# Antibody Fv variants against a putative nickel-responsive regulator

The target is a putative nickel-responsive regulator from Pseudomonadota.

Target sequence: MSGNGVGDGPNNGNGARTIDSRPVSRISISLPEELLTELDQMVEDRGFQSRSQAINDMLHQFLVEHKRERGDEVMVGIITVYYDNTANGLQKQLADLQYRYIDECISSLHIHLAHNQTMEVVLVQGPARKLQAIADEMVTKRGVIAGKIQLMAAVIPPLHPFSGD

Starting Fv, numbered sequentially along each chain: VH: EVQLVQSGAEVKKPGSSVKVSCKASGGTFSKFVISWVRQAPGQGLEWMGVIILFVGFINYAQKFQGRVTITADESTSTAYMELSSLRSEDTAVYYCARVRYSGRGLTNFDYWGQGTLVTVSS VL: NFMLTQPHSVSESPGKTVTISCTRSSGSIDERNVQWYQQRPGSAPTTVIYDDNKRPSGVPDRFSGSIDSSSNSASLTISGLKTEDEADYYCQSRGNINNPFVFGGGTKLTVL

This is the structural model for those sequences.
Amino acid sequence: MSGNGVGDGPNNGNGARTIDSRPVSRISISLPEELLTELDQMVEDRGFQSRSQAINDMLHQFLVEHKRERGDEVMVGIITVYYDNTANGLQKQLADLQYRYIDECISSLHIHLAHNQTMEVVLVQGPARKLQAIADEMVTKRGVIAGKIQLMAAVIPPLHPFSGD
Amino acid sequence: EVQLVQSGAEVKKPGSSVKVSCKASGGTFSKFVISWVRQAPGQGLEWMGVIILFVGFINYAQKFQGRVTITADESTSTAYMELSSLRSEDTAVYYCARVRYSGRGLTNFDYWGQGTLVTVSS
Amino acid sequence: NFMLTQPHSVSESPGKTVTISCTRSSGSIDERNVQWYQQRPGSAPTTVIYDDNKRPSGVPDRFSGSIDSSSNSASLTISGLKTEDEADYYCQSRGNINNPFVFGGGTKLTVL
Repeated sequence: MSGNGVGDGPNNGNGARTIDSRPVSRISISLPEELLTELDQMVEDRGFQSRSQAINDMLHQFLVEHKRERGDEVMVGIITVYYDNTANGLQKQLADLQYRYIDECISSLHIHLAHNQTMEVVLVQGPARKLQAIADEMVTKRGVIAGKIQLMAAVIPPLHPFSGD
Repeated sequence: EVQLVQSGAEVKKPGSSVKVSCKASGGTFSKFVISWVRQAPGQGLEWMGVIILFVGFINYAQKFQGRVTITADESTSTAYMELSSLRSEDTAVYYCARVRYSGRGLTNFDYWGQGTLVTVSS
Repeated sequence: NFMLTQPHSVSESPGKTVTISCTRSSGSIDERNVQWYQQRPGSAPTTVIYDDNKRPSGVPDRFSGSIDSSSNSASLTISGLKTEDEADYYCQSRGNINNPFVFGGGTKLTVL
């Protein structure tokens, strides 16, 4: 049983062995022996089925970060903000901001902390550049101590159509 | 008063890692916000990351994401910064500093460690 | 994210007044409070101004901070200049979610 799918190029002469519809490409990589040993240990420790699976997962993670840097890809993310509950009106300001960006802000979760503080986690989807701008606007609100945005290349079905800008 | 005392200077080879400690005295360490800032010779200040100890909230500068790890040990009142895959351009003085926190959020770096010189050379 | 631009160096004579500017490249300087740090050679920085114009305990009142919205800048003013004021000075404000502490490039103050 032989033959591979080939990535974006035609798979001339090899034929696809798989019926999994997605084309694959074969590449060869030279690695320092020490790095290869570390890779094999990680493959075993994390339960990957192969070097190829582990490398594919690592590449996917790095390519997600690259797409985030360009800012144009639609991504799913989590904006986490940490603030003082005693900042009067802050929770309403954050809610109003999320409503203003209703196309991107899907839901929020409030985690009550000691010392009158809140961690708010907002699930977002949209162009990475816009998600970063929303997060920036949140952290400029008086009383917000810190914030973090984490993006991934996944898509949640929209709750409503995106704005036609 | 709050004091931050850092570990001593280190000389490292490219590709290795360094772990700088920052021991706090005075105040309640578990309520601290600790930031790490570096300064290459003759250069300005460059923020690396922050930890808000009482919630375990950690954020890293994007430039260092994947190479820097910030941790703390509350039992010894010590924060740590580890920078891996060192390069010659990582030669710098590394500072820990407490970030002053109030109901208005984070303001200034009010206490600084003495700095730890890390030299990366063959 | 925005940049904070400072002059590379300034110099002035003892007893005189010097002003160090800190100009924000995008967005309004009024969005975030500005801090100023003094760093003498071989030493860690120390705060001389926080929240635009406030002095920590122990900082002489000849240090003052101000904001000029029309030029989108902050300023550190040191009056009655002393030789011990010779240092590097950095402005800083809160940045975006990915870089919450933005520093200016620093200004070397020489007292002649």

All structures here are predicted, and every outcome is computed from them rather than measured.

## 1. Heavy-chain Val55 and light-chain Arg32

The first step changes heavy-chain valine 55 to phenylalanine in CDR-H2 and light-chain arginine 32 to methionine in CDR-L1. The starting Fv has no reliable placement on the target, so neither residue has assignable contacts. The predicted effect is negative, and the start remains the parent sequence. The variant is also unplaced, so contacts cannot explain the difference.

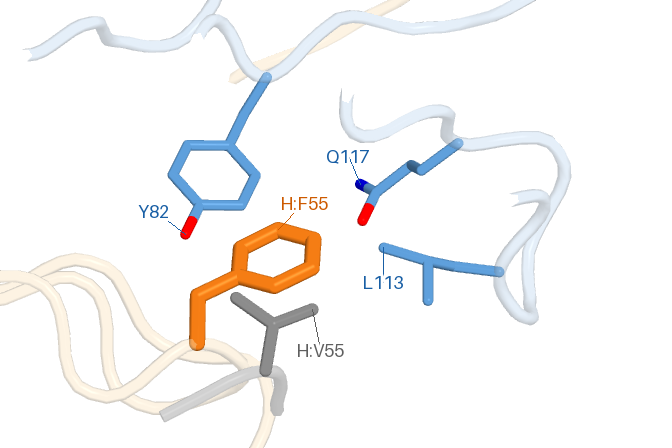
Heavy-chain valine 55 (old side chain, gray) to phenylalanine (new, orange), with target Tyr82, Leu113 and Gln117 in blue. Throughout, dashed lines are the polar contacts of just the one model drawn; the text counts only contacts that most of the models share.

## 2. Heavy-chain Phe57

Heavy-chain phenylalanine 57 to glutamine replaces a CDR-H2 ring, as yet without defined contacts, with an amide. The predicted effect is positive, and the substitution enters the parent sequence. The Fv now takes a defined position, with Gln57 hydrogen bonding to the backbone of target Gly147. This bond to a strand, which a phenyl ring cannot make, may help locate the loop.

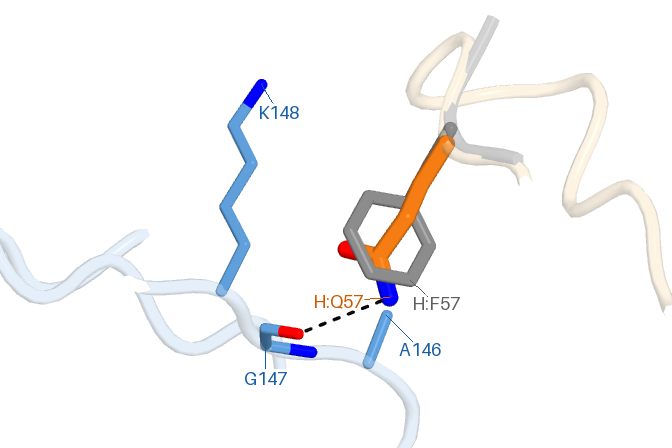
Heavy-chain phenylalanine 57 to glutamine, with target Ala146, Gly147 and Lys148.

## 3. Heavy-chain Val55 and Tyr101

Heavy-chain valine 55 to isoleucine is paired with tyrosine 101 to isoleucine in CDR-H3. The valine rests against target Tyr82, and the tyrosine against target Ile145. Together they have a negative predicted effect, and neither is kept. The placement becomes uncertain again. A branched aliphatic side chain may replace the tyrosine ring poorly, although either substitution could be responsible.

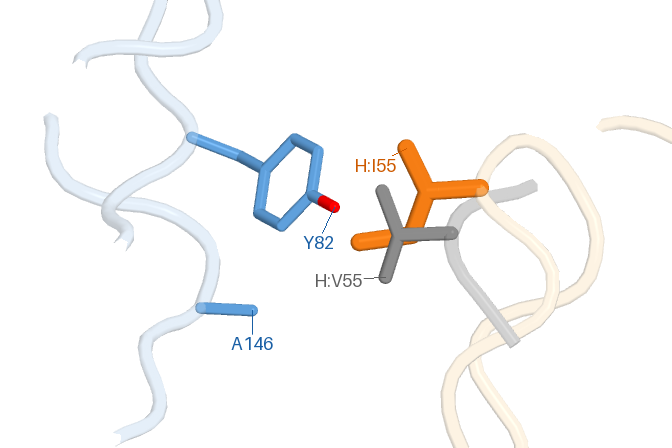
Heavy-chain valine 55 to isoleucine, with target Tyr82 and Ala146.

## 4. Heavy-chain Val55 and Gly105

This step changes heavy-chain valine 55 to leucine and glycine 105 to aspartate. The valine contacts target Tyr82, while the CDR-H3 glycine grazes target Gly143, Val144 and Ile145. The predicted effect is strongly positive, and both are carried forward.

Leu55 still meets target Tyr82, and Asp105 only brushes target Val144 and Ile145. Elsewhere, heavy-chain Asn59 gains a hydrogen bond to the target Gly147 backbone, heavy-chain Tyr101 gains one to target Gln117, and heavy-chain Arg104 settles against target Asp84. Heavy-chain Lys31, Ile52 and Phe54 lose their packing against target His115, Ala146 and Ile145, respectively. The benefit may therefore come from a reseating of the heavy-chain loops, which cannot be credited to either substitution alone.

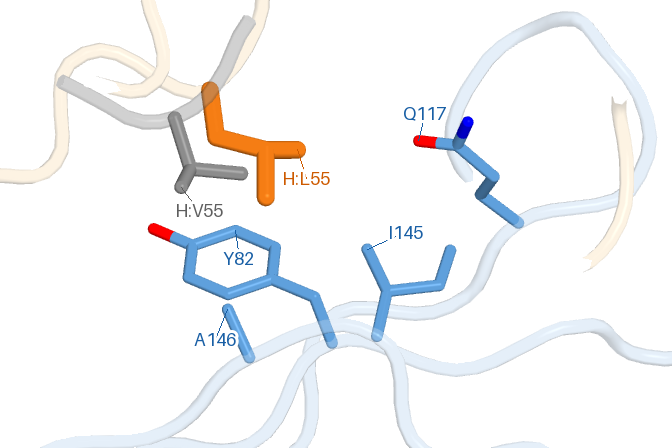
Heavy-chain valine 55 to leucine, with target Tyr82, Gln117, Ile145 and Ala146.

## 5. Light-chain Gly95 and Asn98

In CDR-L3, light-chain glycine 95 to tyrosine accompanies asparagine 98 to leucine. The glycine lightly touches target Val139 and Thr140, and the asparagine has no consistent partner. The predicted effect is strongly negative, leaving the parent sequence unchanged. No reliable complex emerges, perhaps because a ring in place of glycine crowds the loop beside the target helix, though the leucine may contribute.

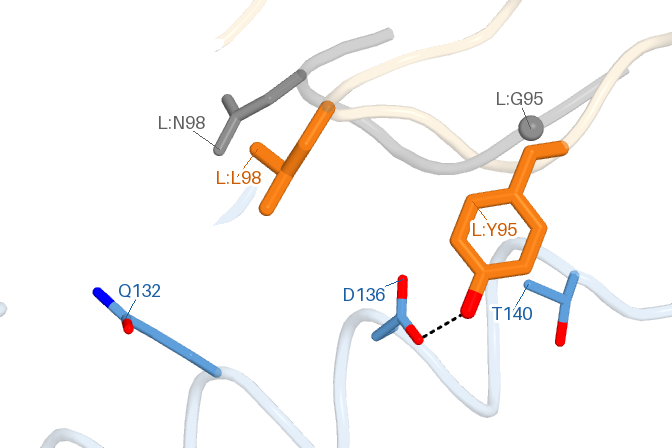
Light-chain glycine 95 to tyrosine and asparagine 98 to leucine, with target Gln132, Asp136 and Thr140.

## 6. Heavy-chain Leu55 and light-chain Arg32

The substitutions are heavy-chain leucine 55 to methionine and light-chain arginine 32 to histidine. The leucine contacts target Tyr82. The arginine lies against target Arg142 and hydrogen bonds to the backbone of target Val139, Thr140, Lys141 and Val144. With a strongly negative predicted effect, the pair is discarded. The Fv loses its defined position. Arginine suits the carbonyls exposed where a helix ends, and histidine is probably too short to span them, but its effect is not separated from that of methionine.

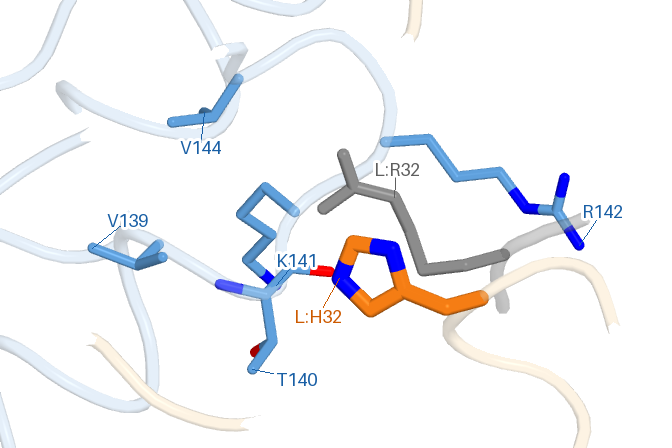
Light-chain arginine 32 to histidine, with target Val139, Thr140, Lys141, Arg142 and Val144.

## 7. Heavy-chain Asp105 and light-chain Ile97

Heavy-chain aspartate 105 to methionine is combined with light-chain isoleucine 97 to glutamate. The aspartate skims target Val144 and Ile145. The CDR-L3 isoleucine nestles among target Ala135, Val139, Gly147 and Lys148, and its backbone hydrogen bonds to target Asp136. The predicted effect is strongly negative, so the parent sequence stands. The variant cannot be placed reliably. Burying a charge between helix and strand is plausibly costly, as may be losing the aspartate.

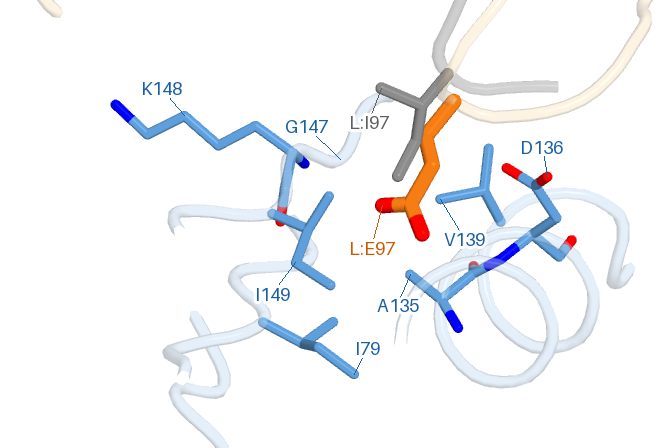
Light-chain isoleucine 97 to glutamate, superposed near target Ala135, Val139, Gly147 and Lys148.

## 8. Light-chain Arg32 and Ile97

Light-chain arginine 32 to isoleucine and isoleucine 97 to tyrosine alter the residues that engage the end of the target helix and the pocket beside target Val139. Their predicted effect is strongly negative, and both are dropped. No dependable contacts remain to inspect. An isoleucine side chain cannot supply the arginine's hydrogen bonds, and tyrosine may overfill the pocket, so either could account for the result.

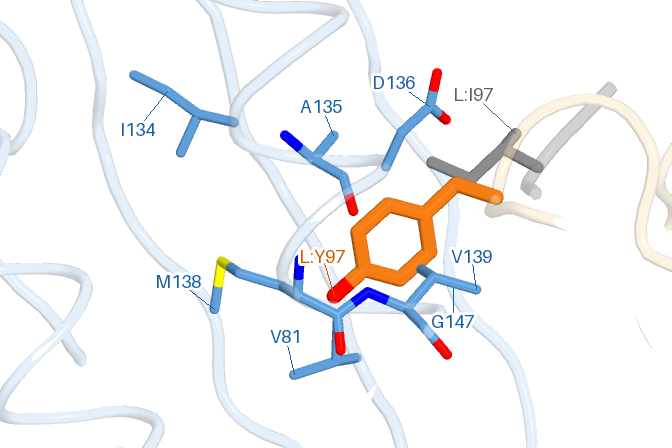
Light-chain isoleucine 97 to tyrosine, superposed near target Ala135, Asp136, Val139 and Gly147.

## 9. Light-chain Asn96 and Ile97

Next come light-chain asparagine 96 to arginine and isoleucine 97 to glutamine. The asparagine leans on target Asp136, beside the isoleucine's pocket. The predicted effect is strongly negative, and the parent sequence is retained. The complex is left undefined. Although arginine could in principle pair with target Asp136, its bulk or the polar glutamine in a largely nonpolar pocket may outweigh any gain.

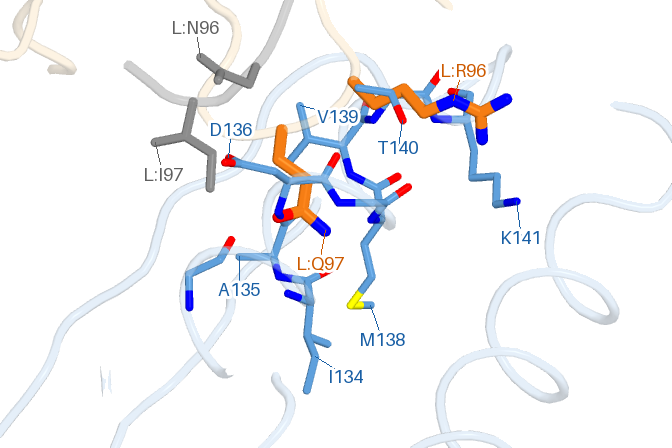
Light-chain asparagine 96 to arginine and isoleucine 97 to glutamine, superposed near target Ala135, Asp136, Val139 and Thr140.

## 10. Heavy-chain Tyr101 and Asp105

This step makes heavy-chain tyrosine 101 to phenylalanine and aspartate 105 to leucine. The tyrosine hydrogen bonds to target Gln117 and covers target Ile145, which the aspartate only grazes. A strongly negative predicted effect excludes the pair. The Fv has no trustworthy placement, possibly because it depends on the lost hydroxyl, the lost carboxylate or both.

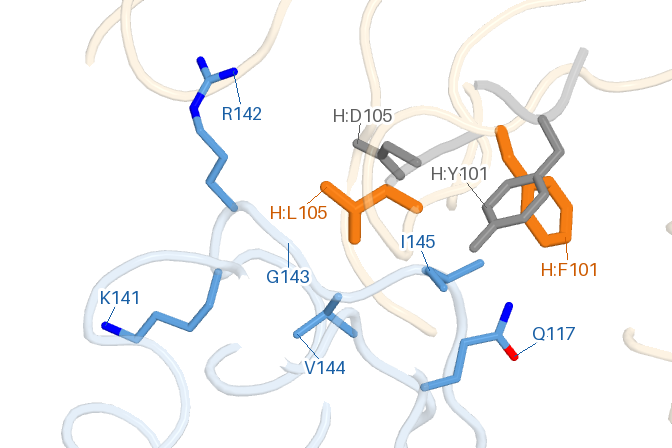
Heavy-chain tyrosine 101 to phenylalanine and aspartate 105 to leucine, superposed near target Gln117, Gly143, Val144 and Ile145.

## 11. Heavy-chain Phe54 and Arg104

Heavy-chain phenylalanine 54 to leucine comes with arginine 104 to lysine. The phenylalanine brushes target Gln117, and the arginine forms a salt bridge with target Asp84. Here the predicted effect is negative, and neither is adopted. Leu54 has no stable contact, while Lys104 touches target Asp84 without the salt bridge. Either loss may underlie the decline.

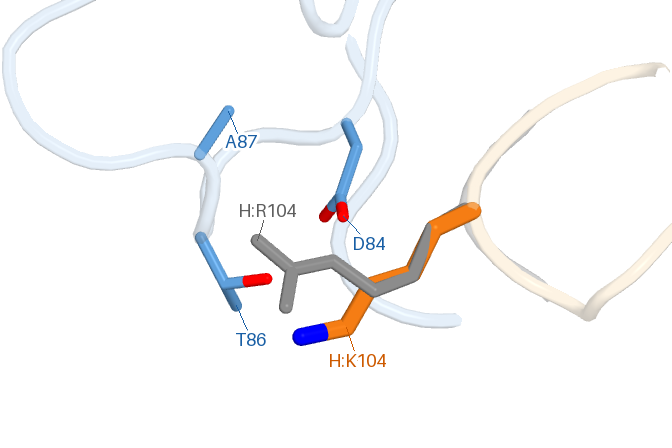
Heavy-chain arginine 104 to lysine, with target Asp84, Thr86 and Ala87.

## 12. Heavy-chain Asp105

Heavy-chain aspartate 105 to serine is made alone, at a residue in marginal contact with target Val144 and Ile145. The predicted effect is strongly negative, so aspartate stays. The variant lacks a defined position, which such light contacts do not explain. Aspartate may support the shape or charge balance of CDR-H3, a reading also consistent with the glycine, methionine and leucine variants.

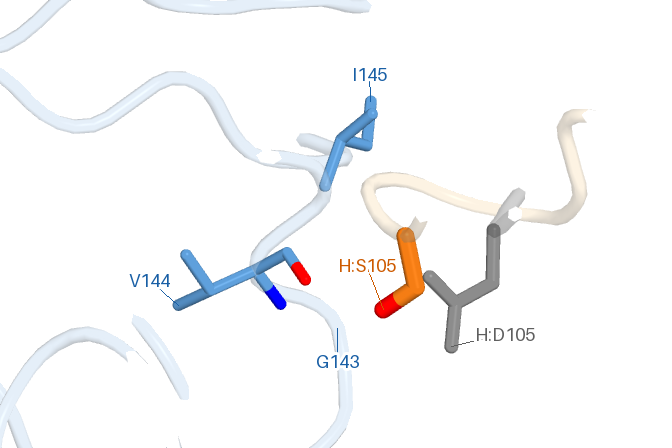
Heavy-chain aspartate 105 to serine, superposed near target Gly143, Val144 and Ile145.

## 13. Heavy-chain Gln57 and Arg104

Heavy-chain glutamine 57 to phenylalanine, a return to the starting residue, is joined by arginine 104 to glycine. The glutamine contacts target Tyr82 and bonds to the target Gly147 backbone, while the arginine pairs with target Asp84. The predicted effect is positive, and both enter the parent sequence.

Phe57 lies across target Tyr82, Ala146, Gly147 and Lys148, and Gly104 makes only glancing contacts. Heavy-chain Tyr101 gains a hydrogen bond to target Asp84 and heavy-chain Phe54 closes on target Gln117, although heavy-chain Asn59 loses its bond to target Gly147. Broader packing and a new partner for Asp84 may offset the lost polar contacts. Neither substitution is isolated, and comparison with step 2 suggests that the preference at position 57 may depend on the surrounding loops.

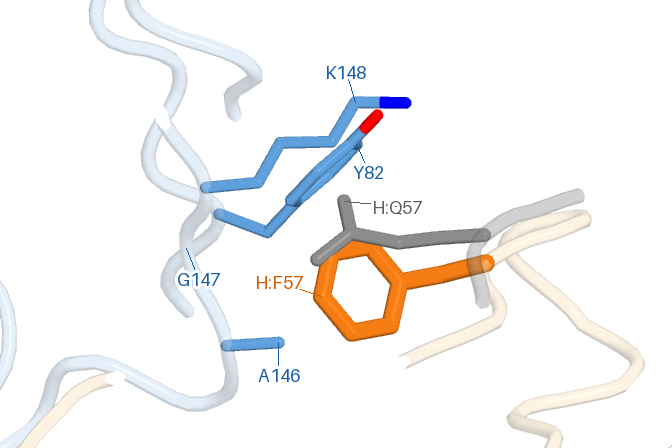
Heavy-chain glutamine 57 to phenylalanine, with target Tyr82, Ala146, Gly147 and Lys148.

## 14. Heavy-chain Ile52

Heavy-chain isoleucine 52 to aspartate alters a CDR-H2 residue that just reaches target Ile145 and Ala146. Its predicted effect is strongly negative, and isoleucine is kept. The Fv can no longer be positioned with confidence. The small lost contact hardly explains this, but a charge may be poorly tolerated beside nonpolar residues or may disturb the loop.

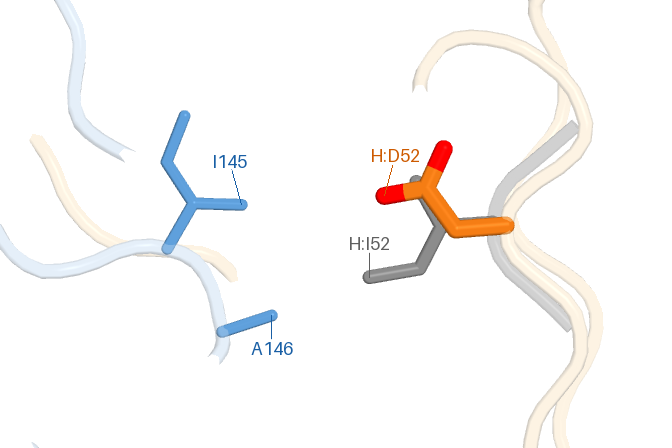
Heavy-chain isoleucine 52 to aspartate, superposed near target Ile145 and Ala146.

## 15. Light-chain Arg32

Light-chain arginine 32 to lysine keeps the charge of the residue bonded to the backbone of target Val139, Thr140, Lys141 and Val144. The predicted effect is negative, and the parent sequence keeps arginine. Lys32 rests on target Thr140 and retains only the bond to target Lys141, while the heavy-chain Ile58 backbone gains one to target Lys148. The site appears to favor the broad guanidinium group over positive charge alone.

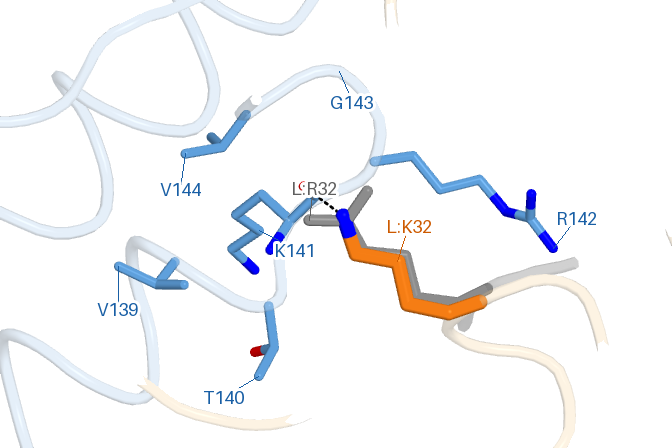
Light-chain arginine 32 to lysine, with target Val139 through Val144.

## 16. Heavy-chain Tyr101 and light-chain Gly95

Heavy-chain tyrosine 101 to histidine is paired with light-chain glycine 95 to tyrosine. Tyr101 bonds to target Asp84 and Gln117 and covers target Ile145, while the glycine skims target Val139 and Thr140. The predicted effect is strongly negative, and both are set aside. His101 only grazes target Gln117 and Ile145, Tyr95 meets target Thr140, and light-chain Arg32 loses its packing against target Arg142. New contacts from heavy-chain Leu55 and Ile58 apparently fail to compensate for the losses in both chains.

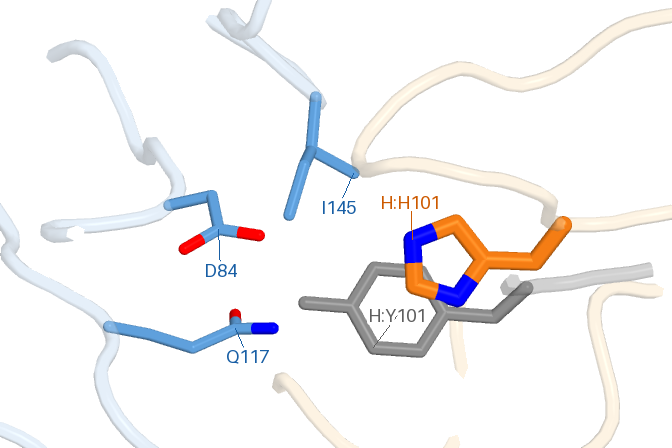
Heavy-chain tyrosine 101 to histidine, with target Asp84, Gln117 and Ile145.

## 17. Light-chain Gly95

Light-chain glycine 95 to threonine adds a small branched side chain where the glycine lightly touches target Val139 and Thr140. The predicted effect is strongly negative, so glycine remains. Thr95 brushes only target Val139. Heavy-chain Ile58 gains a backbone bond to target Lys148, but light-chain Arg32 again loses its packing against target Arg142. As with tyrosine, a side chain here may distort CDR-L3 or displace its neighbors.

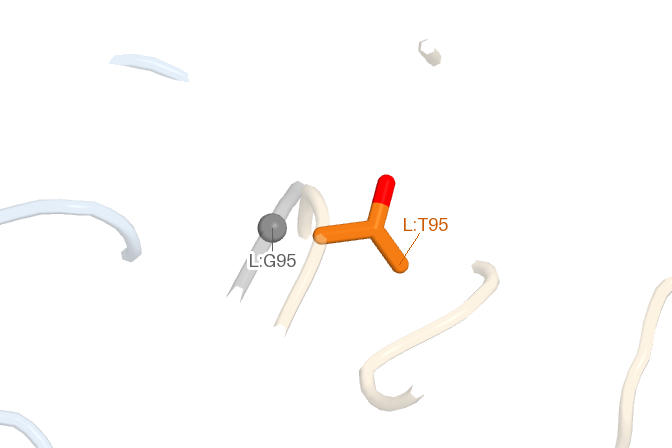
Light-chain glycine 95 to threonine, with no target residue near enough to be drawn.

## The best design and what the predictions favor

The best design overall comes from step 13: VH: EVQLVQSGAEVKKPGSSVKVSCKASGGTFSKFVISWVRQAPGQGLEWMGVIILFLGFINYAQKFQGRVTITADESTSTAYMELSSLRSEDTAVYYCARVRYSGGDLTNFDYWGQGTLVTVSS VL: NFMLTQPHSVSESPGKTVTISCTRSSGSIDERNVQWYQQRPGSAPTTVIYDDNKRPSGVPDRFSGSIDSSSNSASLTISGLKTEDEADYYCQSRGNINNPFVFGGGTKLTVL

It differs from the start by heavy-chain valine 55 to leucine, arginine 104 to glycine and glycine 105 to aspartate. Their combined predicted effect is strongly positive, although confidence in the modelled interface is only moderate.

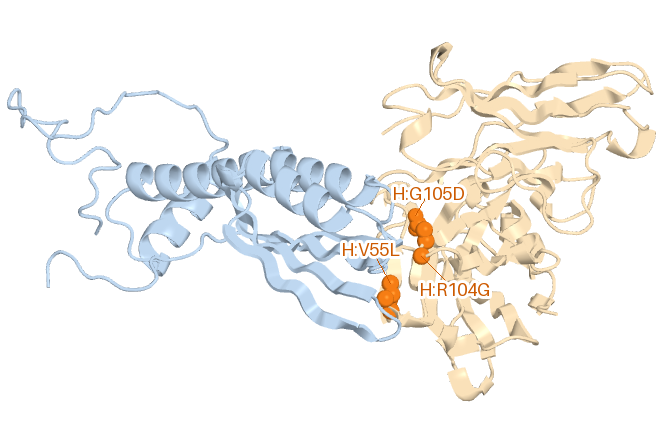
The final complex, with the target pale blue, the Fv pale orange and side chains that differ from the start as orange spheres.

In the light chain, the predictions favor arginine at 32 to bond with the backbone where the target helix ends, and nonpolar isoleucine at 97 between helix and strand, though Ile97 is only varied alongside other residues. Glycine is preferred at 95. Further support comes from light-chain Asp30 and Asn33 at target Arg142, light-chain Arg94 at the target Ile145 backbone, and light-chain Asn96 at target Asp136.

In the heavy chain, they favor hydrophobic Leu55 and, in combination with Gly104, Phe57 against target Tyr82. Tyrosine at 101 bonds to target Asp84 and Gln117 and joins heavy-chain Leu106 on target Ile145. Heavy-chain Phe54 rests on target Gln117, and heavy-chain Asp105, against target Gly143, matters more than its contacts suggest.

The predictions disfavor aspartate at heavy-chain 52, replacement of heavy-chain Asp105 or light-chain Arg32, and added bulk at light-chain 95. On the evidence of paired substitutions, they also disfavor polar or oversized residues at light-chain 97 and loss of the tyrosine at heavy-chain 101.